The surface this binder covers is a mostly greasy patch on phage head closure protein from Priestia, a protein from the connector between a phage's head and its tail. The patch is made from the very start of the target chain, the strand that follows it, a neighbouring strand, and a short helical stretch that carries an acidic side chain. Backbone groups are exposed along the chain start and the strands, so a binder can use polar side chains here as well as greasy ones. The binder is a 78-residue minibinder that lays two helices across this surface. All the structures and binding calls below come from computer prediction; none has been measured.

Target sequence: MLYRDIAYLITTEIQKISGVQKLVSTGKQMVFVNKKDIGTQEFYLASQSGIKLELMLNMHTLDYNSQEYLEFNSKTYKIIRTYDKGEQIELKCQAYGGKF

Starting binder sequence: QQQQQQELSSSARNEAILALIDSMMDAVQKALREVRRRRRQRQQQGQQQGQQQEEEEEQAIIRLYLLLQQLKEEARQQ

The two are predicted to dock like this:
Amino acid sequence: MLYRDIAYLITTEIQKISGVQKLVSTGKQMVFVNKKDIGTQEFYLASQSGIKLELMLNMHTLDYNSQEYLEFNSKTYKIIRTYDKGEQIELKCQAYGGKF
Amino acid sequence: QQQQQQELSSSARNEAILALIDSMMDAVQKALREVRRRRRQRQQQGQQQGQQQEEEEEQAIIRLYLLLQQLKEEARQQ
């Protein structure tokens, strides 16, 4: 399977800095992805959970290691659900406005 | 007449260049996937020899892919 785009999977951890817990990026890994259109059913199902689904990506399952955030087209997203299809995994993403 | 043939030949050459870049990017993508597969397999087997060399190899392939991507974008703007 050939992928047409790239994304950066972001590894994070929570660190206590000056008594405050902060989400910190500890690394990025480039992965090959294909962007998928968000179907009406998928958008509706996410909306029922209070989630605005804004990005769906496919990537090779073996390259995914349970990261919770990614960067695609210079925007940061939170990976809110995954769907393992065997060789490929779908990443369902919401825009993330926080900071690392 | 001759101008028309030269313009058509130049357009065909540009399309061939873009197709070649795509073919190289496809090959580089497959190579990176294979390198990562082998590194995962060695890591699962507990082998740690050559980890620095494997990391350098992977990063070199990533840099090549990004360069080809940039070259493709520049070629499309001509």

In the starting design, helix 1 of the binder does most of the work. Its D26 packs on target L2, its Q29 hydrogen-bonds to the backbone of target Y3 and packs on Y3 and F32, and its L32 packs on target F32. Further along, binder R33 rests on target H60, R36 hydrogen-bonds to the backbone of target M30, and R40 hydrogen-bonds to the backbone of target L62 and pairs with the acid D63. Helix 2 adds I62, against target M30, and Y65, against target I6 and F32. This design is the first current lead.

The first step is the substitution S9A, near the start of the binder's helix 1. S9 has no steady contact with the target. The change is predicted to be neutral, and the current lead stays as it is. A9 has no steady contact either, which probably explains why trading a small polar side chain for a small greasy one matters so little.

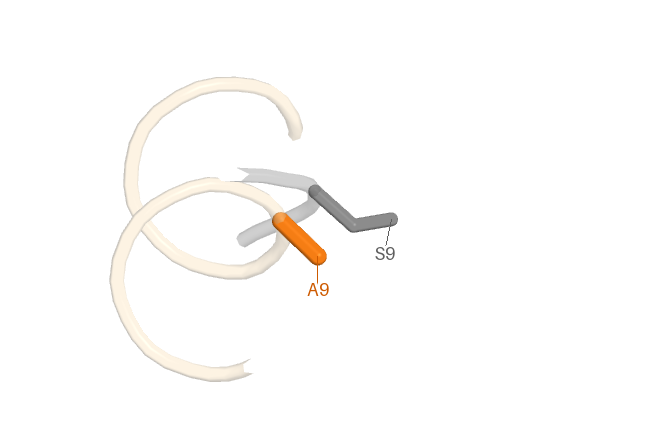
Close-up of the binder substitution S9A, with the old side chain in gray and the new one in orange; no target residue is close enough to be drawn. Throughout, dashed lines are the polar contacts of just the one model drawn; the text goes by what most predictions agree on, which may be fewer bonds.

The next step is L32P, in the middle of helix 1, where L32 packs on target F32. Proline is usually a poor fit inside a helix, because it cannot make the normal backbone hydrogen bond. Even so, the substitution is predicted to be beneficial, and L32P is carried forward. P32 packs on target M30 as well as F32, and the whole binder shifts: M25 now packs on target L2, Q29 hydrogen-bonds to the backbone of target M1, and R36 forms a salt bridge with target D63, while R40 loses its hold on L62. The gain likely comes from this rearrangement as much as from the proline side chain itself.

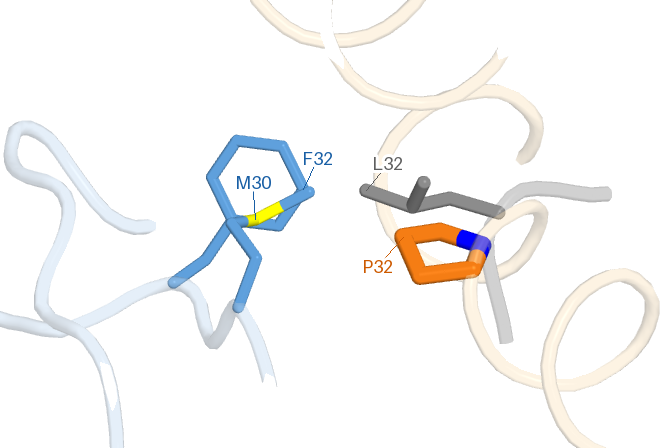
Close-up of the binder substitution L32P, with the old binder laid onto the new pose and target M30 and F32 drawn.

Q4R and D26E are then made together. Q4, near the start of helix 1, has no steady target contact, and D26 only grazes target L2 in the shifted pose. The pair ranks higher than the current lead and replaces it. R4 of the binder still touches nothing steadily, but E26 packs on target L2 and hydrogen-bonds to the backbone of target M1. The longer acidic side chain probably reaches what the shorter one could not, although the two substitutions are not tested apart.

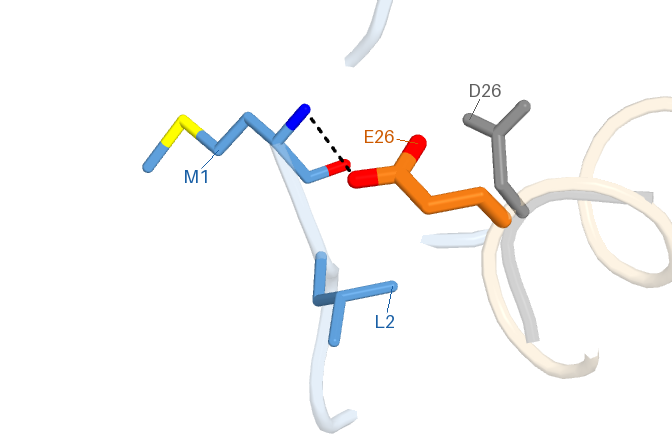
Close-up of the binder substitution D26E, with target M1 and L2 drawn.

R33M comes next, on helix 1. In the current lead, R33 packs on target H60, L62 and D63 and forms a salt bridge with D63. The variant is predicted to bind far more weakly, so R33 is kept. The model no longer settles on a trustworthy placement for the binder, which leaves no new contacts to read. Methionine is long and greasy but uncharged, so the loss of the charge pairing with D63 is the likely cause.

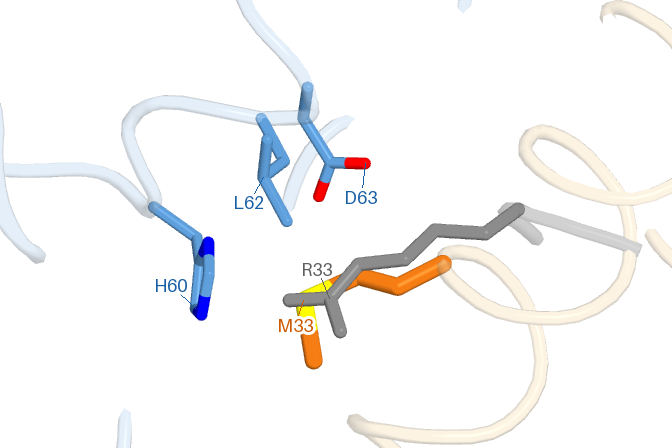
Close-up of the binder substitution R33M, with target H60, L62 and D63 drawn.

The following step joins E26L on helix 1 to Y65K on helix 2. E26 packs on target L2 and hydrogen-bonds to the backbone of target M1; Y65 packs on target Y3 and F32 and hydrogen-bonds to the backbone of Y3. Together the substitutions are predicted to be strongly deleterious, and the current lead stands. No dependable binding pose comes out for the variant. One change removes a polar partner and the other puts a charge where an aromatic ring met greasy residues. Either could hurt, and this step cannot say which does.

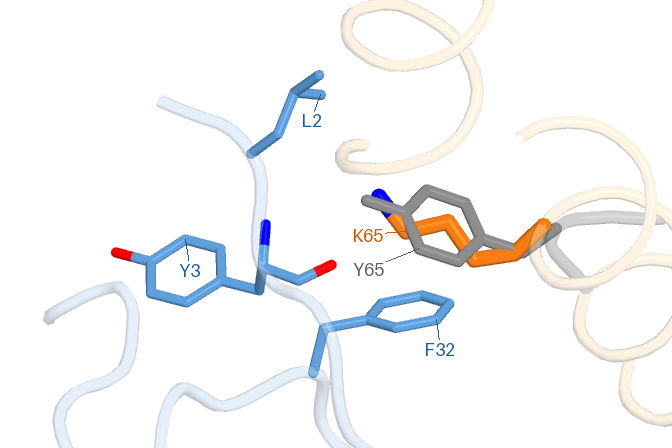
Close-up of the binder substitution Y65K, with the variant laid onto the earlier design's pose and target L2, Y3 and F32 drawn.

V28H is a single substitution on helix 1, at a residue that makes only slight contact with target F32. Predicted affinity is much lower, and V28 stays. The predicted complex loses its definition, so H28 cannot be assigned any contacts. Histidine is larger and more polar than valine, but so slight a contact with the target does not explain so large a drop.

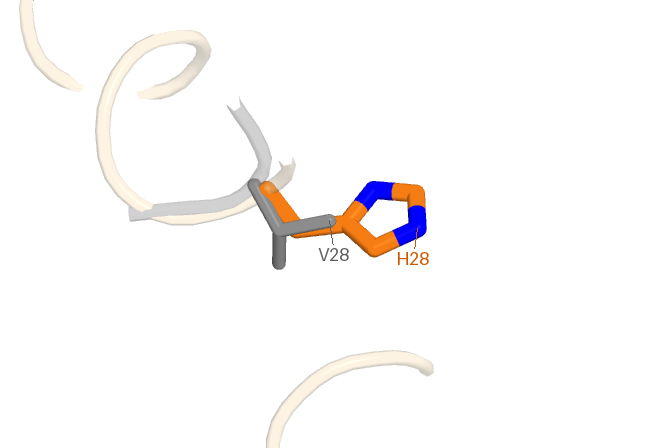
Close-up of the binder substitution V28H; no target residue is close enough to be drawn.

Now R36S and R39Y are made together, further along helix 1. R36 packs on target Q29 and D63, hydrogen-bonds to the backbone of target M30 and forms a salt bridge with D63. R39 only brushes target K28. The double variant is predicted to bind more weakly, and both arginines are retained. S36 just grazes target Q29, Y39 has no steady contact, and Q69 on helix 2 loses a hydrogen bond to the backbone of target R4. Serine is short and uncharged, so the loss of R36's interactions is the likelier reason, though R39Y may contribute.

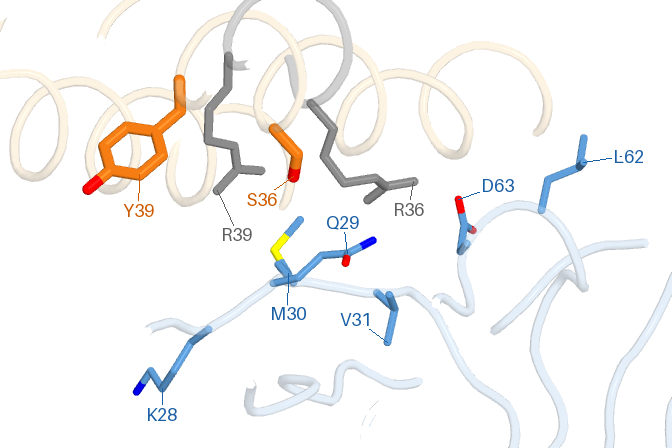
Close-up of the binder substitutions R36S and R39Y, with target K28, Q29, M30, V31, L62 and D63 drawn.

D22L swaps an acid for a greasy side chain on helix 1, where D22 packs on target L2. The result is predicted to be neutral, so D22 remains in the current lead. L22 makes only slight contact with target L2. Other binder residues also press on L2, which may be why the weaker contact costs so little.

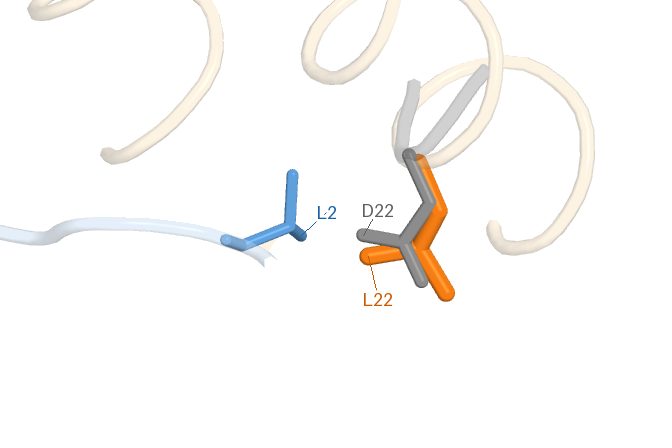
Close-up of the binder substitution D22L, with target L2 drawn.

The next step changes one glutamine on each helix: Q29I and Q69L. Q29 hydrogen-bonds to the backbone of target M1 and Y3 and packs on target L2 and F32; Q69 hydrogen-bonds to the backbone of target R4. The pair ranks lower, and both glutamines stay. I29 packs on target Y3 and L69 on target L2, but the hydrogen bonds are gone, and D22 and E26 no longer pack on L2. Greasy side chains cannot replace the polar contacts with the target's backbone, which probably accounts for the loss, though how it divides between the two positions is unknown.

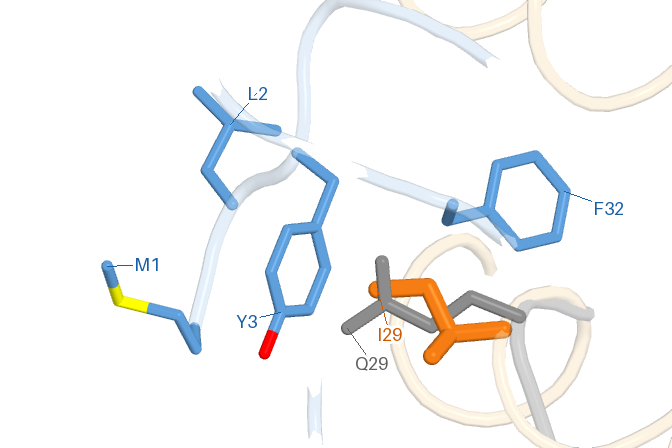
Close-up of the binder substitution Q29I, with target M1, L2, Y3 and F32 drawn.

R33F, on helix 1, is combined with I61V, on helix 2. R33 packs on target H60, L62 and D63 and pairs with the charge on D63, while I61 packs on target F32. The combination is predicted to bind far more weakly, and neither substitution is kept. Again the binder has no reliable placement. Phenylalanine offers bulk but no charge for D63, and R33M already fell just as hard by itself, so position 33 is the likely culprit. Any effect of the small trim at I61 stays hidden.

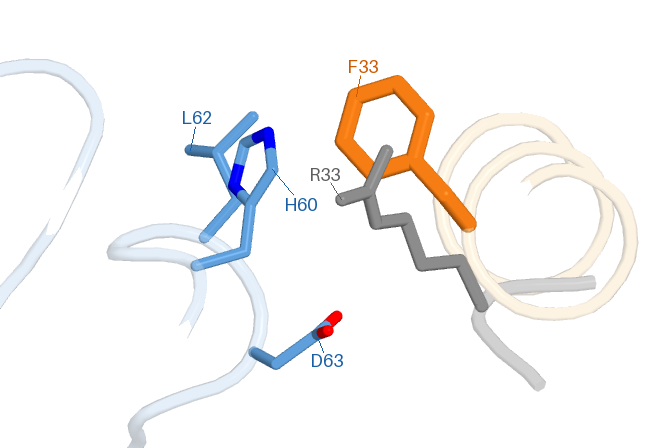
Close-up of the binder substitution R33F, with target H60, L62 and D63 drawn.

D22M and Y65V are tried together. D22, on helix 1, packs on target L2; Y65, on helix 2, packs on target Y3 and F32 and hydrogen-bonds to the backbone of Y3. Predicted affinity is far lower, and the current lead does not change. The variant's pose is too uncertain to list contacts. Since D22L alone is neutral, suspicion falls on Y65V, which removes both the aromatic ring and the polar group, but D22M is not tested on its own.

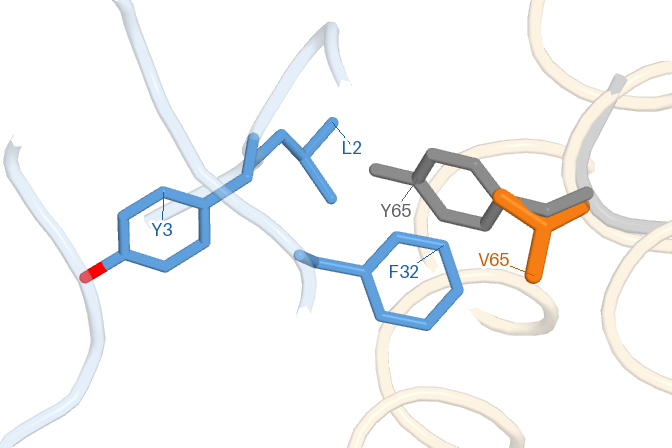
Close-up of the binder substitution Y65V, with the variant laid onto the earlier design's pose and target L2, Y3 and F32 drawn.

Next come M25E on helix 1 and I62L on helix 2. M25 packs on target L2, and I62 packs on target I6 and M30. The pair is predicted to be strongly deleterious, so both original residues stay. This time the contacts can be read. E25 still packs on L2, while L62 of the binder keeps target I6 but loses M30. Elsewhere, I61 picks up M30, P32 gives it up, Q29 loses its hydrogen bond to the backbone of M1 but packs on Y3, and Y65 trades its hydrogen bond to the backbone of Y3 for one to that of R4. A charge placed against greasy L2 is a plausible cost, but the two substitutions cannot be separated.

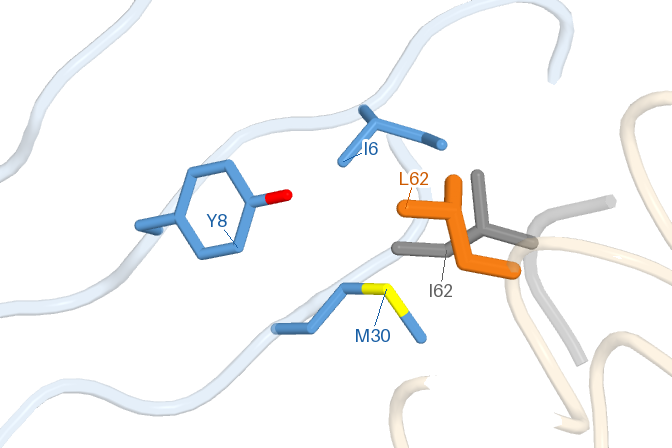
Close-up of the binder substitution I62L, with target I6, Y8 and M30 drawn.

E54D and L66F, both on helix 2, are made in one step. Neither E54 nor L66 has a steady contact with the target. The pair is predicted to bind more tightly and becomes the current lead. D54 still touches nothing, whereas F66 packs on target R4, D5 and I6. The hydrogen bond from Q69 to the backbone of R4 disappears, evidently without cancelling the gain. The larger aromatic side chain at 66 is the likely source of the improvement, since it alone of the two makes new contact, but E54D is not ruled out.

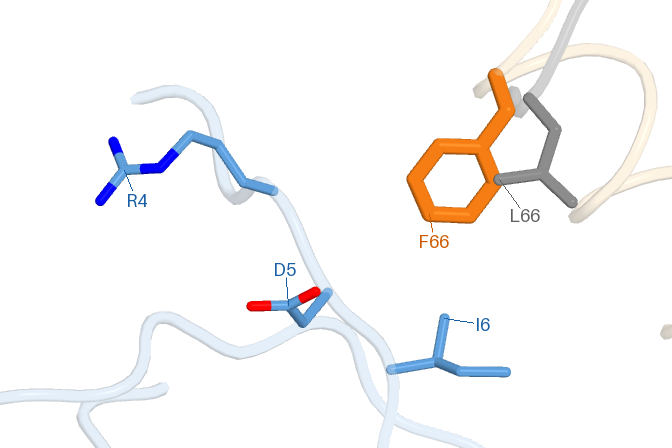
Close-up of the binder substitution L66F, with target R4, D5 and I6 drawn.

The new residue at 66 is itself replaced in the next step, F66I, alongside E58R. E58, on helix 2, slightly touches target M30, and F66 packs on target R4, D5 and I6. The double variant ranks far lower, and the current lead keeps E58 and F66. The prediction gives no firm pose to inspect. Isoleucine is smaller than phenylalanine and lacks its ring, while E58R reverses a charge; either change may be to blame.

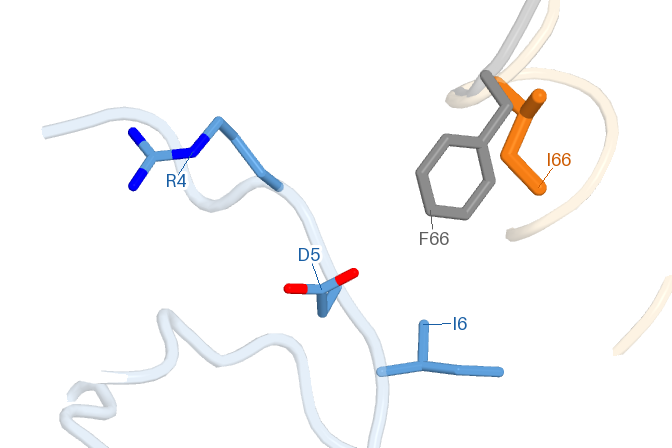
Close-up of the binder substitution F66I, with the variant laid onto the earlier design's pose and target R4, D5 and I6 drawn.

S23A and R33F follow, both on helix 1. S23 has no steady target contact, and R33 packs on target L62 and D63 with a salt bridge to D63. Together they are predicted to be strongly deleterious, and R33 survives once more. The binder's position is again unresolved. The missing positive charge opposite D63 is the simplest explanation, in keeping with the earlier R33 variants, though S23A is not tested separately.

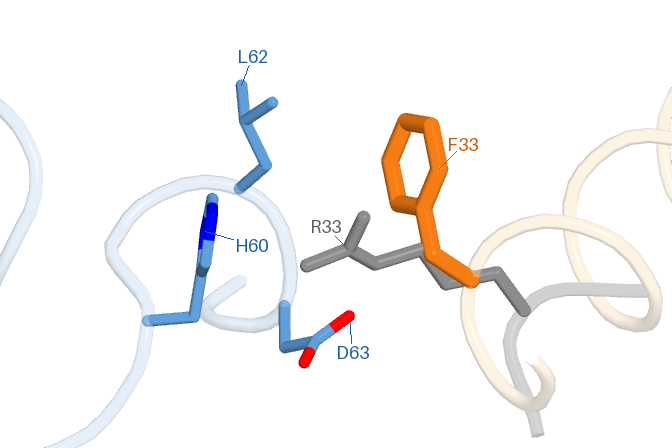
Close-up of the binder substitution R33F, with target H60, L62 and D63 drawn.

M25T is a single substitution on helix 1, where M25 packs on target L2. The variant is predicted to bind more weakly, so M25 stays. T25 hardly reaches L2, and E26 loses both its packing on L2 and its hydrogen bond to the backbone of M1. New packing by R36 on target D63 and by E58 on target M30 does not make up for this. Threonine is shorter and less greasy than methionine, which probably leaves L2 poorly covered.

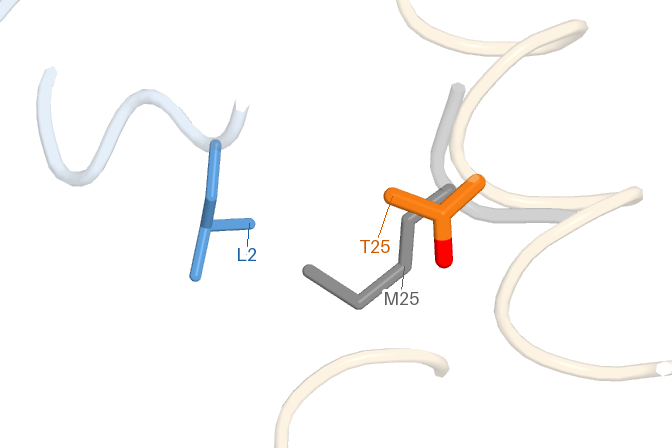
Close-up of the binder substitution M25T, with target L2 drawn.

Q70A lies on helix 2, at a residue with no steady target contact. It is predicted to be neutral and is not carried forward. A70 makes no steady contact either, so shortening this side chain probably changes nothing at the interface.

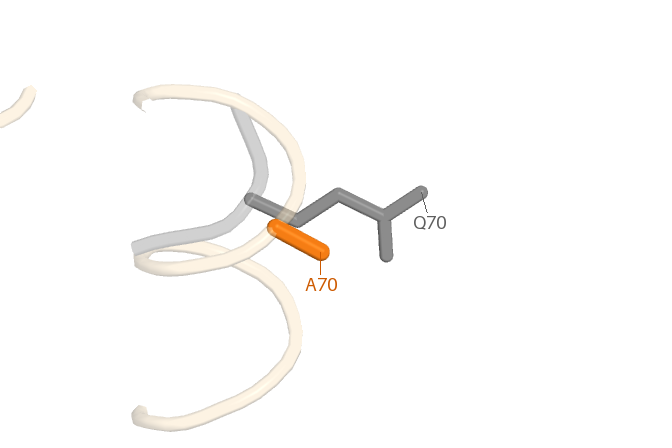
Close-up of the binder substitution Q70A; no target residue is close enough to be drawn.

In the next step D22S, on helix 1, joins E58Q, on helix 2. D22 packs on target L2, and E58 slightly touches target M30. The pair ranks about level with the current lead, which stays in place. S22 only skims L2, while Q58 packs on M30. Losing these two acids appears to cost little, perhaps because neither forms a salt bridge with the target.

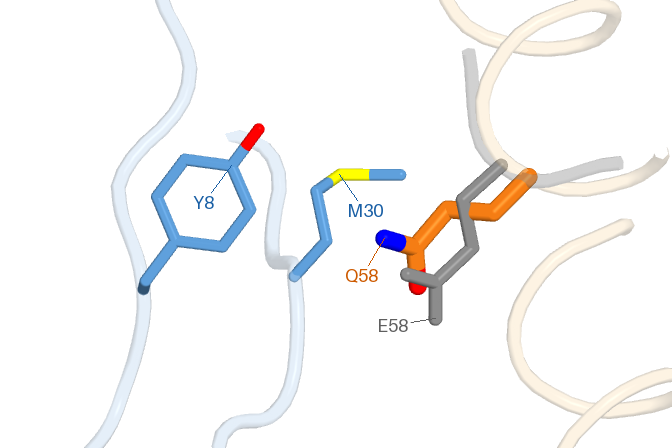
Close-up of the binder substitution E58Q, with target Y8 and M30 drawn.

Q2N and E15R are made together on helix 1, and neither Q2 nor E15 has a steady target contact. Predicted affinity is essentially unchanged, and the current lead is kept. N2 and R15 also stay clear of steady contact, so even the charge reversal at 15 seems to go unnoticed by the target.

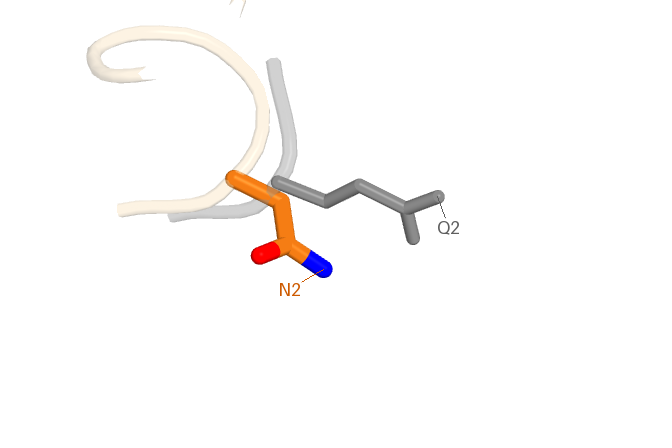
Close-up of the binder substitution Q2N; no target residue is close enough to be drawn.

The best design overall is therefore the one that carries L32P, Q4R, D26E, E54D and L66F. It ranks far higher than the starting design, and its interface is confidently predicted.

Best binder sequence: QQQRQQELSSSARNEAILALIDSMMEAVQKAPREVRRRRRQRQQQGQQQGQQQDEEEEQAIIRLYFLLQQLKEEARQQ

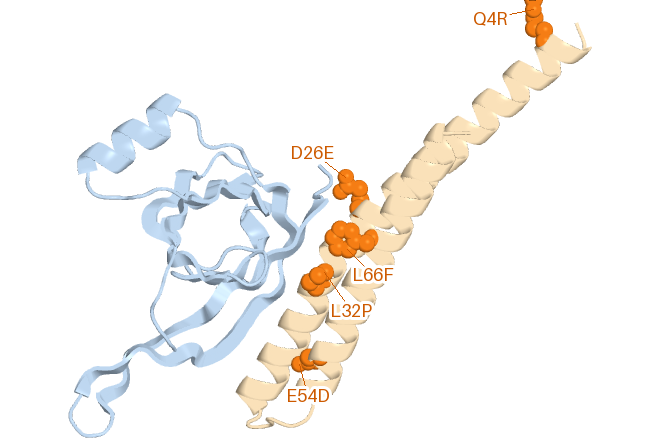
The whole complex of the best design, with the target in pale blue, the binder in pale orange, and the side chains that differ from the start shown as orange spheres.

What this target wants from a binder, as far as the predictions go, is greasy cover combined with well-placed polar and charged side chains. At the start of the target chain, they favor a long, greasy residue at binder position 25 to cover L2. They also favor glutamate at 26 and glutamine at 29, which pack there and hydrogen-bond to the backbone of M1 and, from 29, Y3. The support for 26 and 29 comes from paired substitutions, so it is less certain. Near target D63, arginine at 33 has the firmest support: methionine alone fails badly, and phenylalanine fails in both of its pairings. Arginine at 36 also looks valuable, though it was only replaced together with R39. Proline at 32 is favored in this particular pose and is no general rule for helices.

On helix 2, the predictions favor tyrosine at 65, against target Y3 and F32, and phenylalanine at 66, against target R4, D5 and I6. Both lessons rest on paired substitutions. I61 and I62 cover F32, I6 and M30, but their own importance was never isolated. Position 28 is best left as valine, for reasons the contacts do not show. Position 22 is more forgiving, as are sites away from the target such as 9 and 70.

The changes to avoid are uncharged residues at 33, a short side chain at 25, and, more tentatively, greasy replacements for the polar residues that reach the target's backbone.